# Helix-face and loop mutations against a Vibrio relaxase

A tryptophan is the most distinctive residue of this site: a broad aromatic surface on a target helix that also carries lysine, arginine, methionine and isoleucine. The target is a relaxase/mobilization nuclease domain-containing protein from Vibrio, and the binder is an 82-residue minibinder. All structures and binding outcomes here are computed predictions, not laboratory measurements.

Target sequence: MIVKFFKGDHTSVNNGLEYLEGGTKTRKVAPTLLSGNPDTTRELLKQSSRFSKAYTYGCLSFEEANIPTKQKQELMESFEKTLMTGFEPDQYDIVWIEHRDKDRLELNFHVVNMDLRTGKALTPYVHTRDVKRIDMWKSIANDTYGFSDPNDPLKARTFTLGDNSKPRR

Starting binder sequence: NVLQRIKSEMIDLFEFYAEQLEKNKDKSKYHPEVLKEIIEKMNSYIDRLRETDDPDEIIELMNLLFALSAFEFPVYRYEDYQ

Folding the sequences together gives this model.
């Protein structure tokens, strides 16, 4: 499994969520809402539209076509706690949407870039700040559940190639 | 054992961060007593990392340690510590 953060087109605040919900794409397997409320997210995006980036989104991308529902729930909870470290659940809005239309599981997430307690900007992911934490989480998850990592050239789950264990230069 | 390798890399990383905070305490915007408390908390969580083999606890400790480090890193960026 790998973690992806999408760049996205932020010219419309609904673009990320609409993409995850299926948008205009033809899909063999319809997207499935796993958690959260997209209608609430759309209302919050009206407020976060004043920030330079209104939302952050991405996925847990698997080589596996599917995994057990219990594992999906455990991974989403664990990843969300890792991504949103330093924030309580009532400070952020998150939606989880499943895609399986390419015979691969994707667990997609969408976070509004606003702290719900303060109304100030919230940035869940800054690459230079967060890449080591997210990569370490991914590696623990892959070891714990036995997921394939397509970026592991030797299938040896070693972090000597993971230079993200050191601060960025 | 993959998990033990991950723990070793985490411990090395966070010991390095704690050392950098101590070494650069004069450049911090935080009061010296606050920095001392942060370093003590970091060392306590690092000791817990050495003791546990539970992946869920390892993730929790990792997240606590990164949160402590993130409050200082806008002042002590990685580039400044290399």
């Amino acid at each position: 499994m790998i973690v992806k953060f999408f760049k996205g087109d932020h010219t419309s605040v609904n673009n990320g969520l609409e993409y995850l919900e299926g948008g205009t794409k033809t899909r063999k397997v319809a997207p499935t809402l796993l958690s959260g409320n997209p209608d609430t997210t759309r209302e919050l995006l009206k407020q976060s539209s004043r920030f330079s980036k209104a939302y952050t989104y991405g996925c847990l991308s698997f080589e596996e076509a599917n995994i057990p529902t219990k594992q999906k729930q455990e991974l989403m909870e664990s990843f969300e706690k890792t991504l949103m470290t330093g924030f309580e659940p009532d400070q952020y809005d998150i939606v989880w949407i499943e895609h399986r239309d390419k015979d691969r599981l994707e667990l997609n997430f969408h976070v509004v870039n606003m702290d719900l307690r303060t109304g100030k900007a919230l940035t869940p992911y800054v690459h230079t700040r967060d890449v080591k934490r997210i990569d370490m989480w991914k590696s623990i998850a892959n070891d714990t559940y036995g997921f394939s990592d397509p970026n592991d050239p030797l299938k040896a789950r070693t972090f000597t190639l993971g230079d993200n264990s050191k601060p960025r230069r | 054992n993959v998990l033990q390798r991950i723990k070793s890399e985490m411990i090395d990383l966070f010991e390095f961060y704690a050392e950098q905070l101590e070494k650069n305490k004069d450049k911090s915007k935080y009061h010296p007593e606050v920095l001392k408390e942060i370093i003590e908390k970091m060392n306590s969580y690092i000791d817990r990392l050495r003791e546990t083999d539970d992946p869920d606890e390892i993730i929790e400790l990792m997240n606590l340690l990164f949160a402590l480090s993130a409050f200082e890193f806008p002042v002590y960026r990685y580039e400044d510590y290399q």

The tryptophan is W137. In the starting model, binder residues I59 and M62 on helix 3 pack against it. Binder F66 lies nearby on target R133 and M136, while binder N63 hydrogen-bonds to target T82 and T85. Binder helix 1 lines up V2, L3, I6, M10 and L13 along target D143, I140, S139, M136 and K132. The starting binder is the first working design, and each variant is compared with the working design of its moment.

## 1. I6L

The mutation swaps one aliphatic side chain for another on binder helix 1. One would expect the I6L variant to bind the target about as tightly as the working design, which stays unchanged. I6 packs on target S139 and I140, and L6 does the same after a shift in pose. The likely reason is that leucine offers similar size and greasiness.

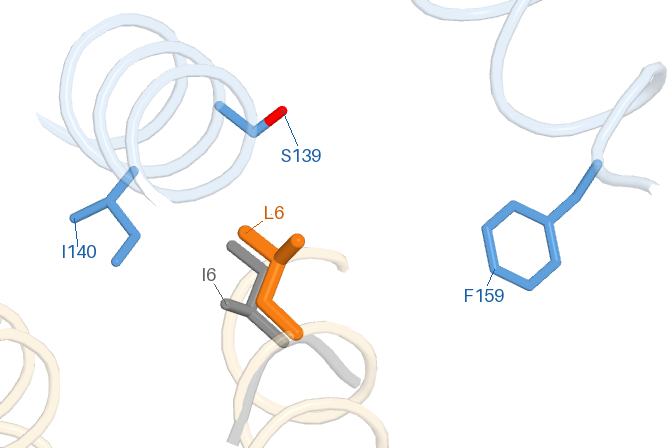
Close-up of I6L with target S139 and I140, the old side chain in gray, the new one in orange and the target's residues in blue. These views use one predicted model apiece and draw its polar contacts as dashes; the text follows the consensus of the predictions, so the two can differ.

## 2. I6V and M10I

Both mutations sit on binder helix 1 and keep its face hydrophobic. Together they are predicted to render the binder more potent at binding the target, and both enter the working design. V6 keeps I140 but trades S139 for M136, while I10 stays on M136 as M10 did. The pose shifts, and binder V2 now reaches S139. Compact, branched side chains may suit this surface, but the pair doesn't show which mutation matters.

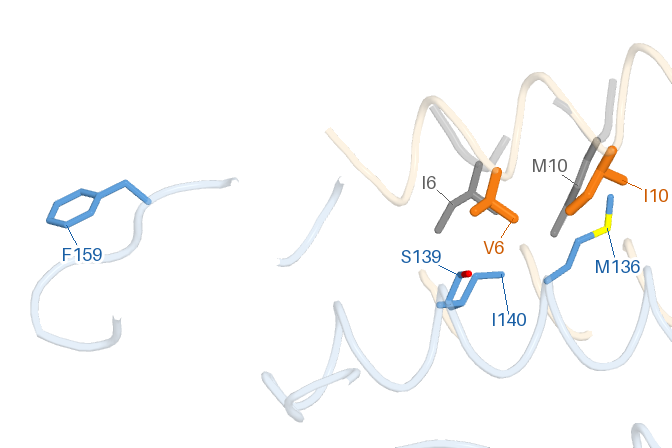
Close-up of I6V and M10I beside target M136, S139 and I140.

## 3. V6E and L13M

V6E puts a negative charge into the hydrophobic face of binder helix 1, and L13M changes a residue further along it. The double variant probably binds as strongly as the working design, by prediction, so neither mutation is kept. E6 still packs on target M136 and I140, and adds packing and a hydrogen bond to S139. M13 settles on M136, where L13 made only slight contact. Binder E9 gains a salt bridge with target K132, but binder F66 loses M136. The new polar contacts may offset the cost of placing a charge here.

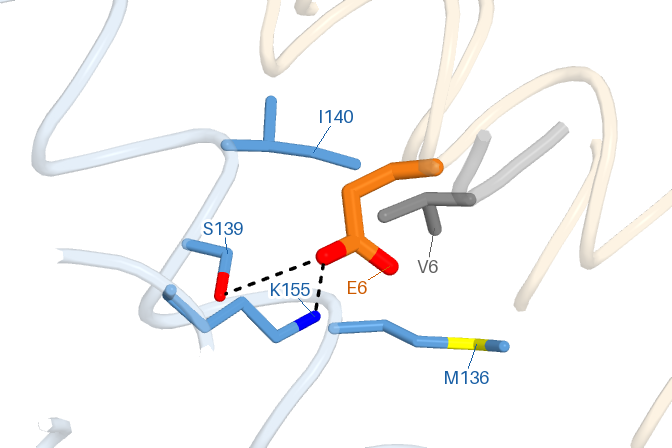
Close-up of V6E with target M136, S139 and I140.

## 4. E72N

This mutation removes a negative charge near the end of binder helix 3. For the E72N variant, the predicted strength of binding holds steady, and the working design keeps E72. E72 only grazes target R129, and N72 has no lasting contact with the target. Binder F71 packs on R129 instead. So marginal a contact probably contributes little, even between opposite charges.

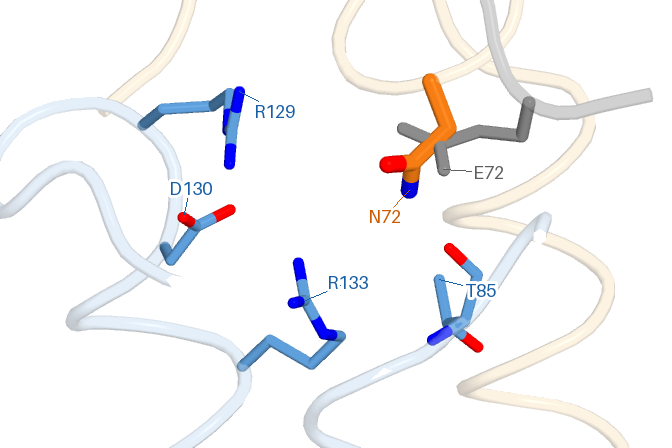
Close-up of E72N near target R129, with T85, D130 and R133 also drawn.

## 5. L3D

Here an acidic side chain replaces a hydrophobic one near the start of binder helix 1. One would expect the L3D variant to bind the target far more weakly than the working design, and L3 stays. L3 packs on target I140. D3 gives up that contact and lies close to target D143, another negative charge, although its backbone hydrogen-bonds to D143. The pose shifts, bringing binder V2 and I58 onto I140, while V6 leaves M136. Repulsion between the two acids, along with the lost hydrophobic contact, is a plausible cause.

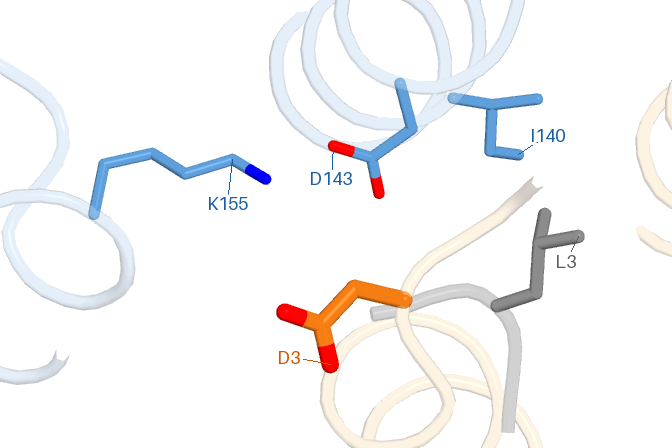
Close-up of L3D with target I140 and D143.

## 6. N63K

N63 is a polar residue in the otherwise largely hydrophobic patch of binder helix 3. Lysine at this position is predicted to render the binder far less potent at binding the target, so N63 remains. N63 packs on target T82 and hydrogen-bonds to it. K63 still packs on T82 but loses the hydrogen bond and also lies against target K81, as the pose shifts. Bringing two positive charges together probably hurts.

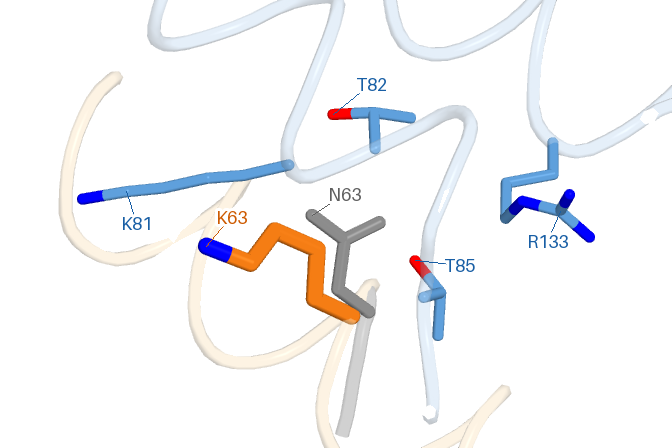
Close-up of N63K with target K81, T82 and T85.

## 7. Y81E

The mutation is in the binder's C-terminal loop, where a large aromatic side chain becomes a small acidic one. The Y81E variant probably binds as strongly as the working design, by prediction, and the mutation isn't adopted. Y81 has no steady contact with the target, and E81 makes only a faint one with target R50 after a shift in pose. With so little contact before or after, the position probably has little influence.

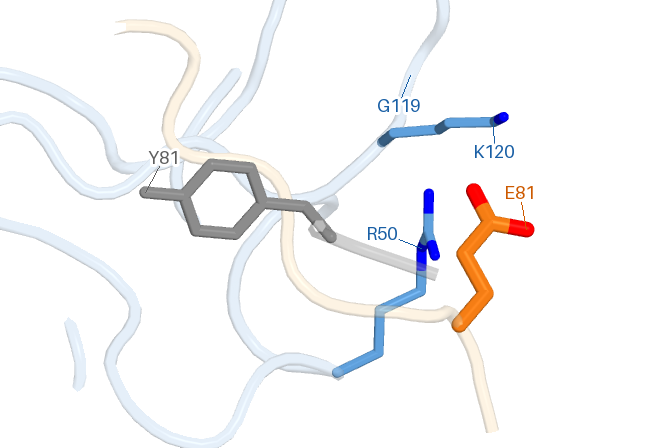
Close-up of Y81E near target R50, G119 and K120, with the old binder laid onto the new pose.

## 8. P74L

P74 lies in the binder loop just after helix 3. For the P74L variant, the predicted binding strength persists, and the working design keeps its proline. Neither P74 nor L74 has a steady contact with the target. Leucine adds a flexible hydrophobic side chain, but it apparently finds no target surface to cover.

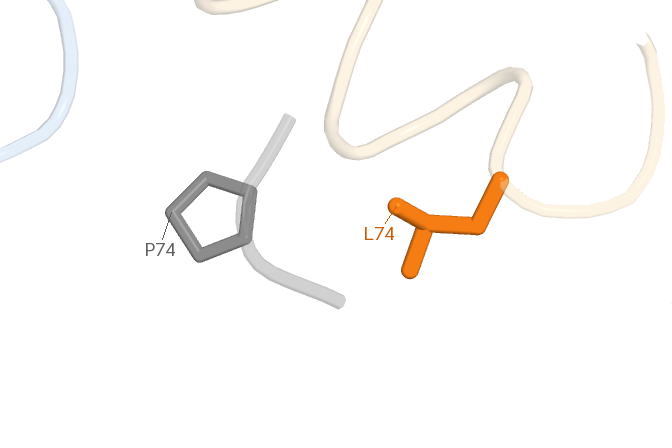
Close-up of P74L, with the old binder laid onto the new pose and no target residue close enough to be drawn.

## 9. V6F and M62V

This variant enlarges a side chain on binder helix 1 and shortens one on helix 3. One would expect it to bind the target far more weakly than the working design, which keeps V6 and M62. V6 packs on target M136 and I140, while M62 spans R133, M136 and W137. The model of the variant gives no reliable placement, so the new contacts can't be read. Added bulk at one position and lost reach at the other could each contribute, and the pair can't separate them.

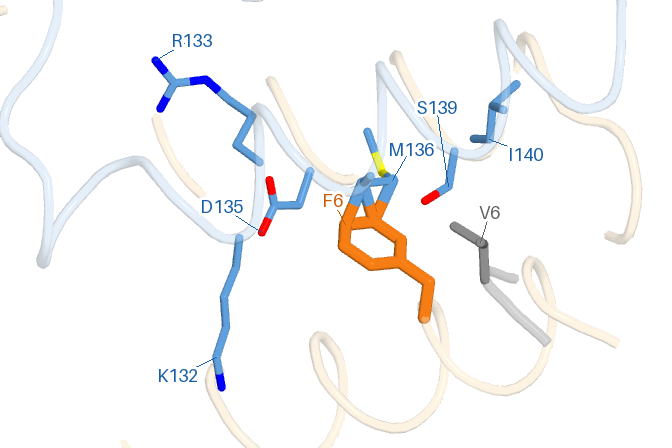
Close-up of V6F with target M136, S139 and I140 among the residues drawn.

## 10. R77G

Glycine removes the entire side chain of a positively charged residue in the binder's C-terminal loop. The mutation is predicted to render the binder neither more nor less potent at binding the target, and R77 stays. R77 packs on target F87, whereas G77 has no steady contact and the pose shifts. The contact with F87 therefore seems to add little in this setting.

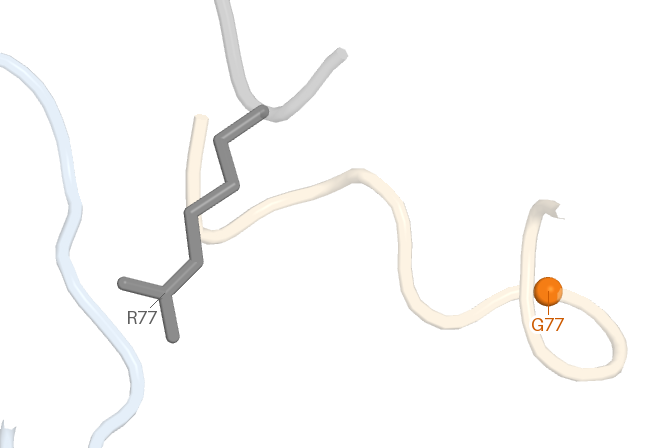
Close-up of R77G, with the old binder laid onto the new pose and no target residue close enough to be drawn.

## 11. I59Y and N63Y

Two tyrosines enter binder helix 3, one replacing an aliphatic residue and the other a small polar one. The double variant probably binds far less strongly, by prediction, and the working design is unchanged. I59 packs on target W137 and I140, and N63 packs on and hydrogen-bonds to T82. No trustworthy pose emerges for the tyrosines, so their contacts remain unknown. Both are larger than the residues they replace, and crowding is a possible cause, though the share of each is unclear.

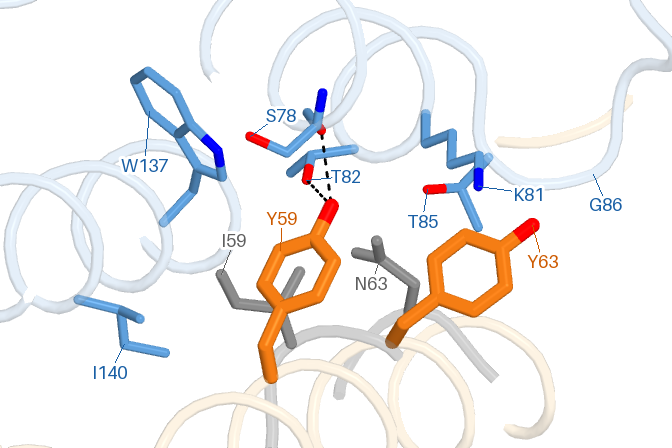
Close-up of I59Y and N63Y with target T82, W137 and I140 among the residues drawn.

## 12. M62F and E72P

M62F puts an aromatic ring in the center of the helix 3 patch, while E72P places a proline near that helix's end. For this variant, the predicted strength of binding shrinks sharply, and neither mutation is kept. M62 touches target R133, M136 and W137; F62 keeps the first two but loses W137. E72 only brushes R129, and P72 has no steady contact. The pose shifts and binder F66 leaves M136. The lost W137 contact may matter, but proline can also disturb a helix, so the cause stays open.

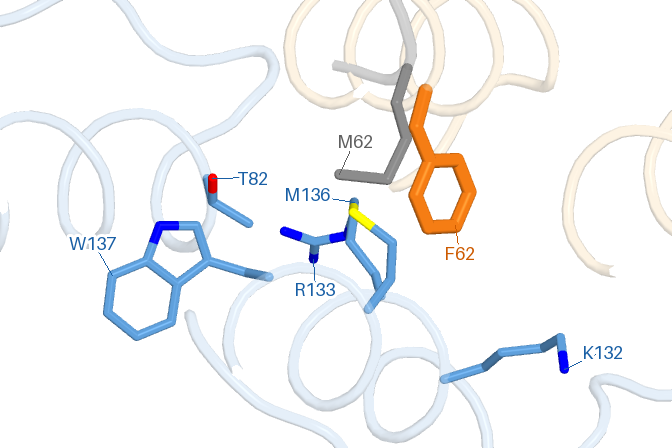
Close-up of M62F with target R133, M136 and W137.

## 13. N63H

Histidine is larger than asparagine but can still hydrogen-bond. One would expect the N63H variant to bind the target far more weakly than the working design, which retains N63. Both residues pack on target T82 and hydrogen-bond to it, but H63 also presses on K81 and the pose shifts. The listed contacts don't explain so large a drop. Histidine's extra size may fit poorly here.

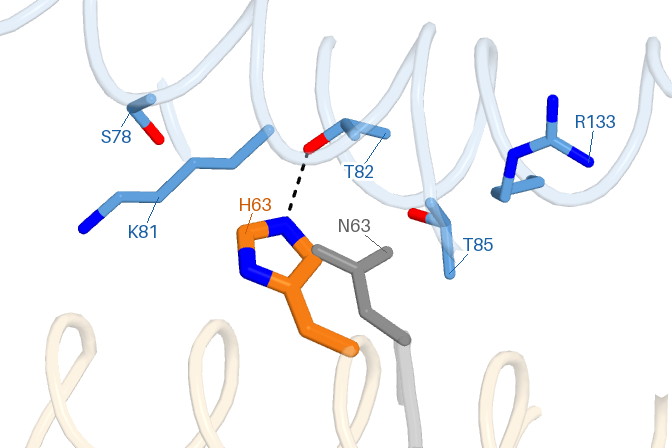
Close-up of N63H with target K81, T82 and T85.

## 14. A70F

A70 is a small residue toward the end of binder helix 3. Phenylalanine here is predicted to render the binder more potent at binding the target, and F70 joins the working design. A70 has no steady contact with the target, while F70 packs on T85 and R129 as the pose shifts. The large aromatic side chain probably helps by covering surface that alanine can't reach.

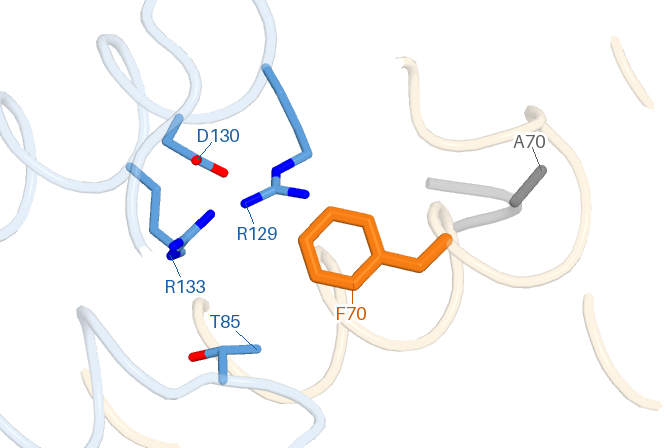
Close-up of A70F with target T85 and R129.

## 15. S28A and E79R

S28A trims a hydroxyl from a binder loop, and E79R reverses a charge in the C-terminal loop. The double variant probably binds as strongly as the working design, by prediction, and neither mutation is carried forward. Position 28 has no steady target contact before or after. E79 packs on target A121, but R79 doesn't, and the pose shifts. Binder R77 also moves away from the like charge of target R129, which may compensate for the lost packing.

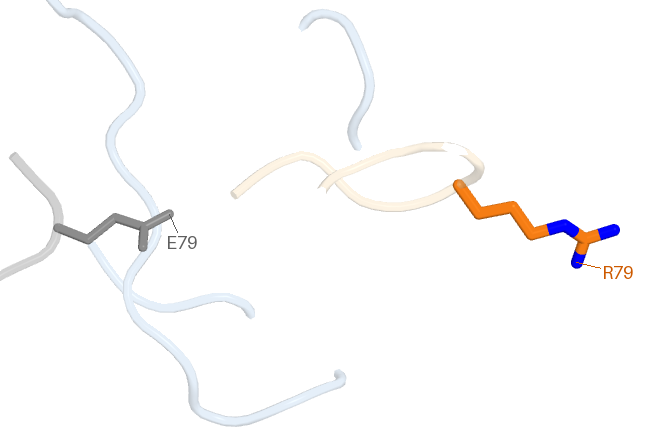
Close-up of E79R, with the old binder laid onto the new pose and no target residue close enough to be drawn.

## 16. E9Q

This mutation neutralizes an acid on binder helix 1 while nearly preserving its size. For the E9Q variant, the predicted binding strength persists, and E9 stays. Both E9 and Q9 touch target M136 only lightly, and binder R77 no longer sits near R129. Methionine is uncharged, so losing the acid's charge probably matters little to this contact.

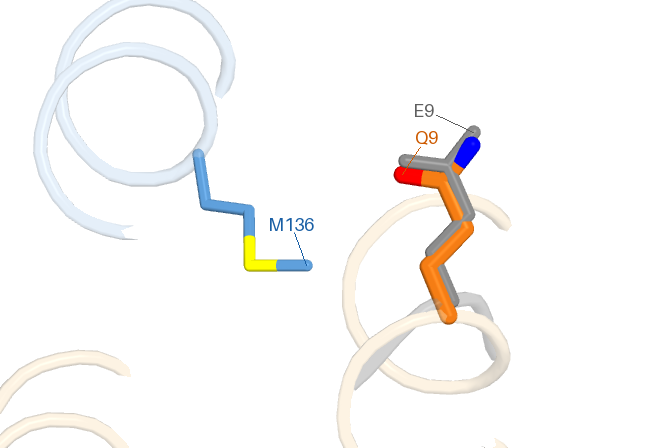
Close-up of E9Q with target M136.

## What this target wants from a binder

The best design overall is the A70F variant, which also carries I6V and M10I. It is predicted to bind better than the starting binder.

Final binder sequence: NVLQRVKSEIIDLFEFYAEQLEKNKDKSKYHPEVLKEIIEKMNSYIDRLRETDDPDEIIELMNLLFALSFFEFPVYRYEDYQ

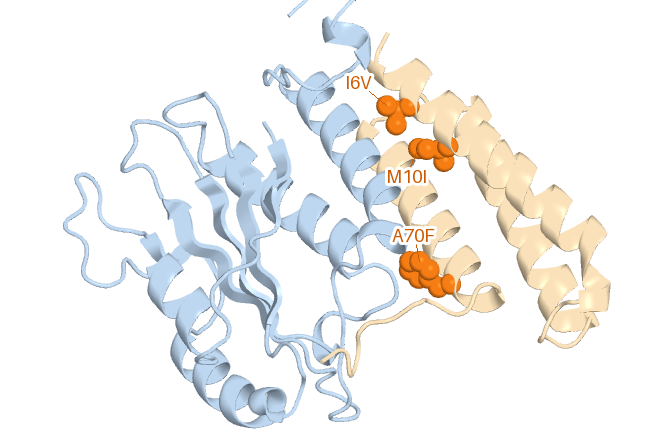
The whole final complex, with the target in pale blue, the binder in pale orange and the side chains that differ from the start as orange spheres.

The predictions favor two hydrophobic helix faces around target M136, W137 and I140. On helix 1, L3 should stay hydrophobic and away from acids, given D143 nearby. Position 6 accepts isoleucine or leucine, and valine does well alongside I10. Glutamate there is tolerated together with L13M, while phenylalanine has been tried only in a failing pair.

On helix 3, the predictions favor keeping I59 and M62, which meet W137, though their replacements were tested only in pairs. N63 is the demanding polar position: lysine and histidine each cost much predicted binding, and tyrosine fares badly alongside I59Y. A small side chain that hydrogen-bonds to T82 is the safest choice. Position 70 wants a large aromatic to cover T85 and R129.

The edges are more forgiving. Single mutations at positions 9, 72, 74, 77 and 81 change little in the predictions, though proline at 72 remains suspect. Effort is better spent on the helix faces than on the C-terminal loop.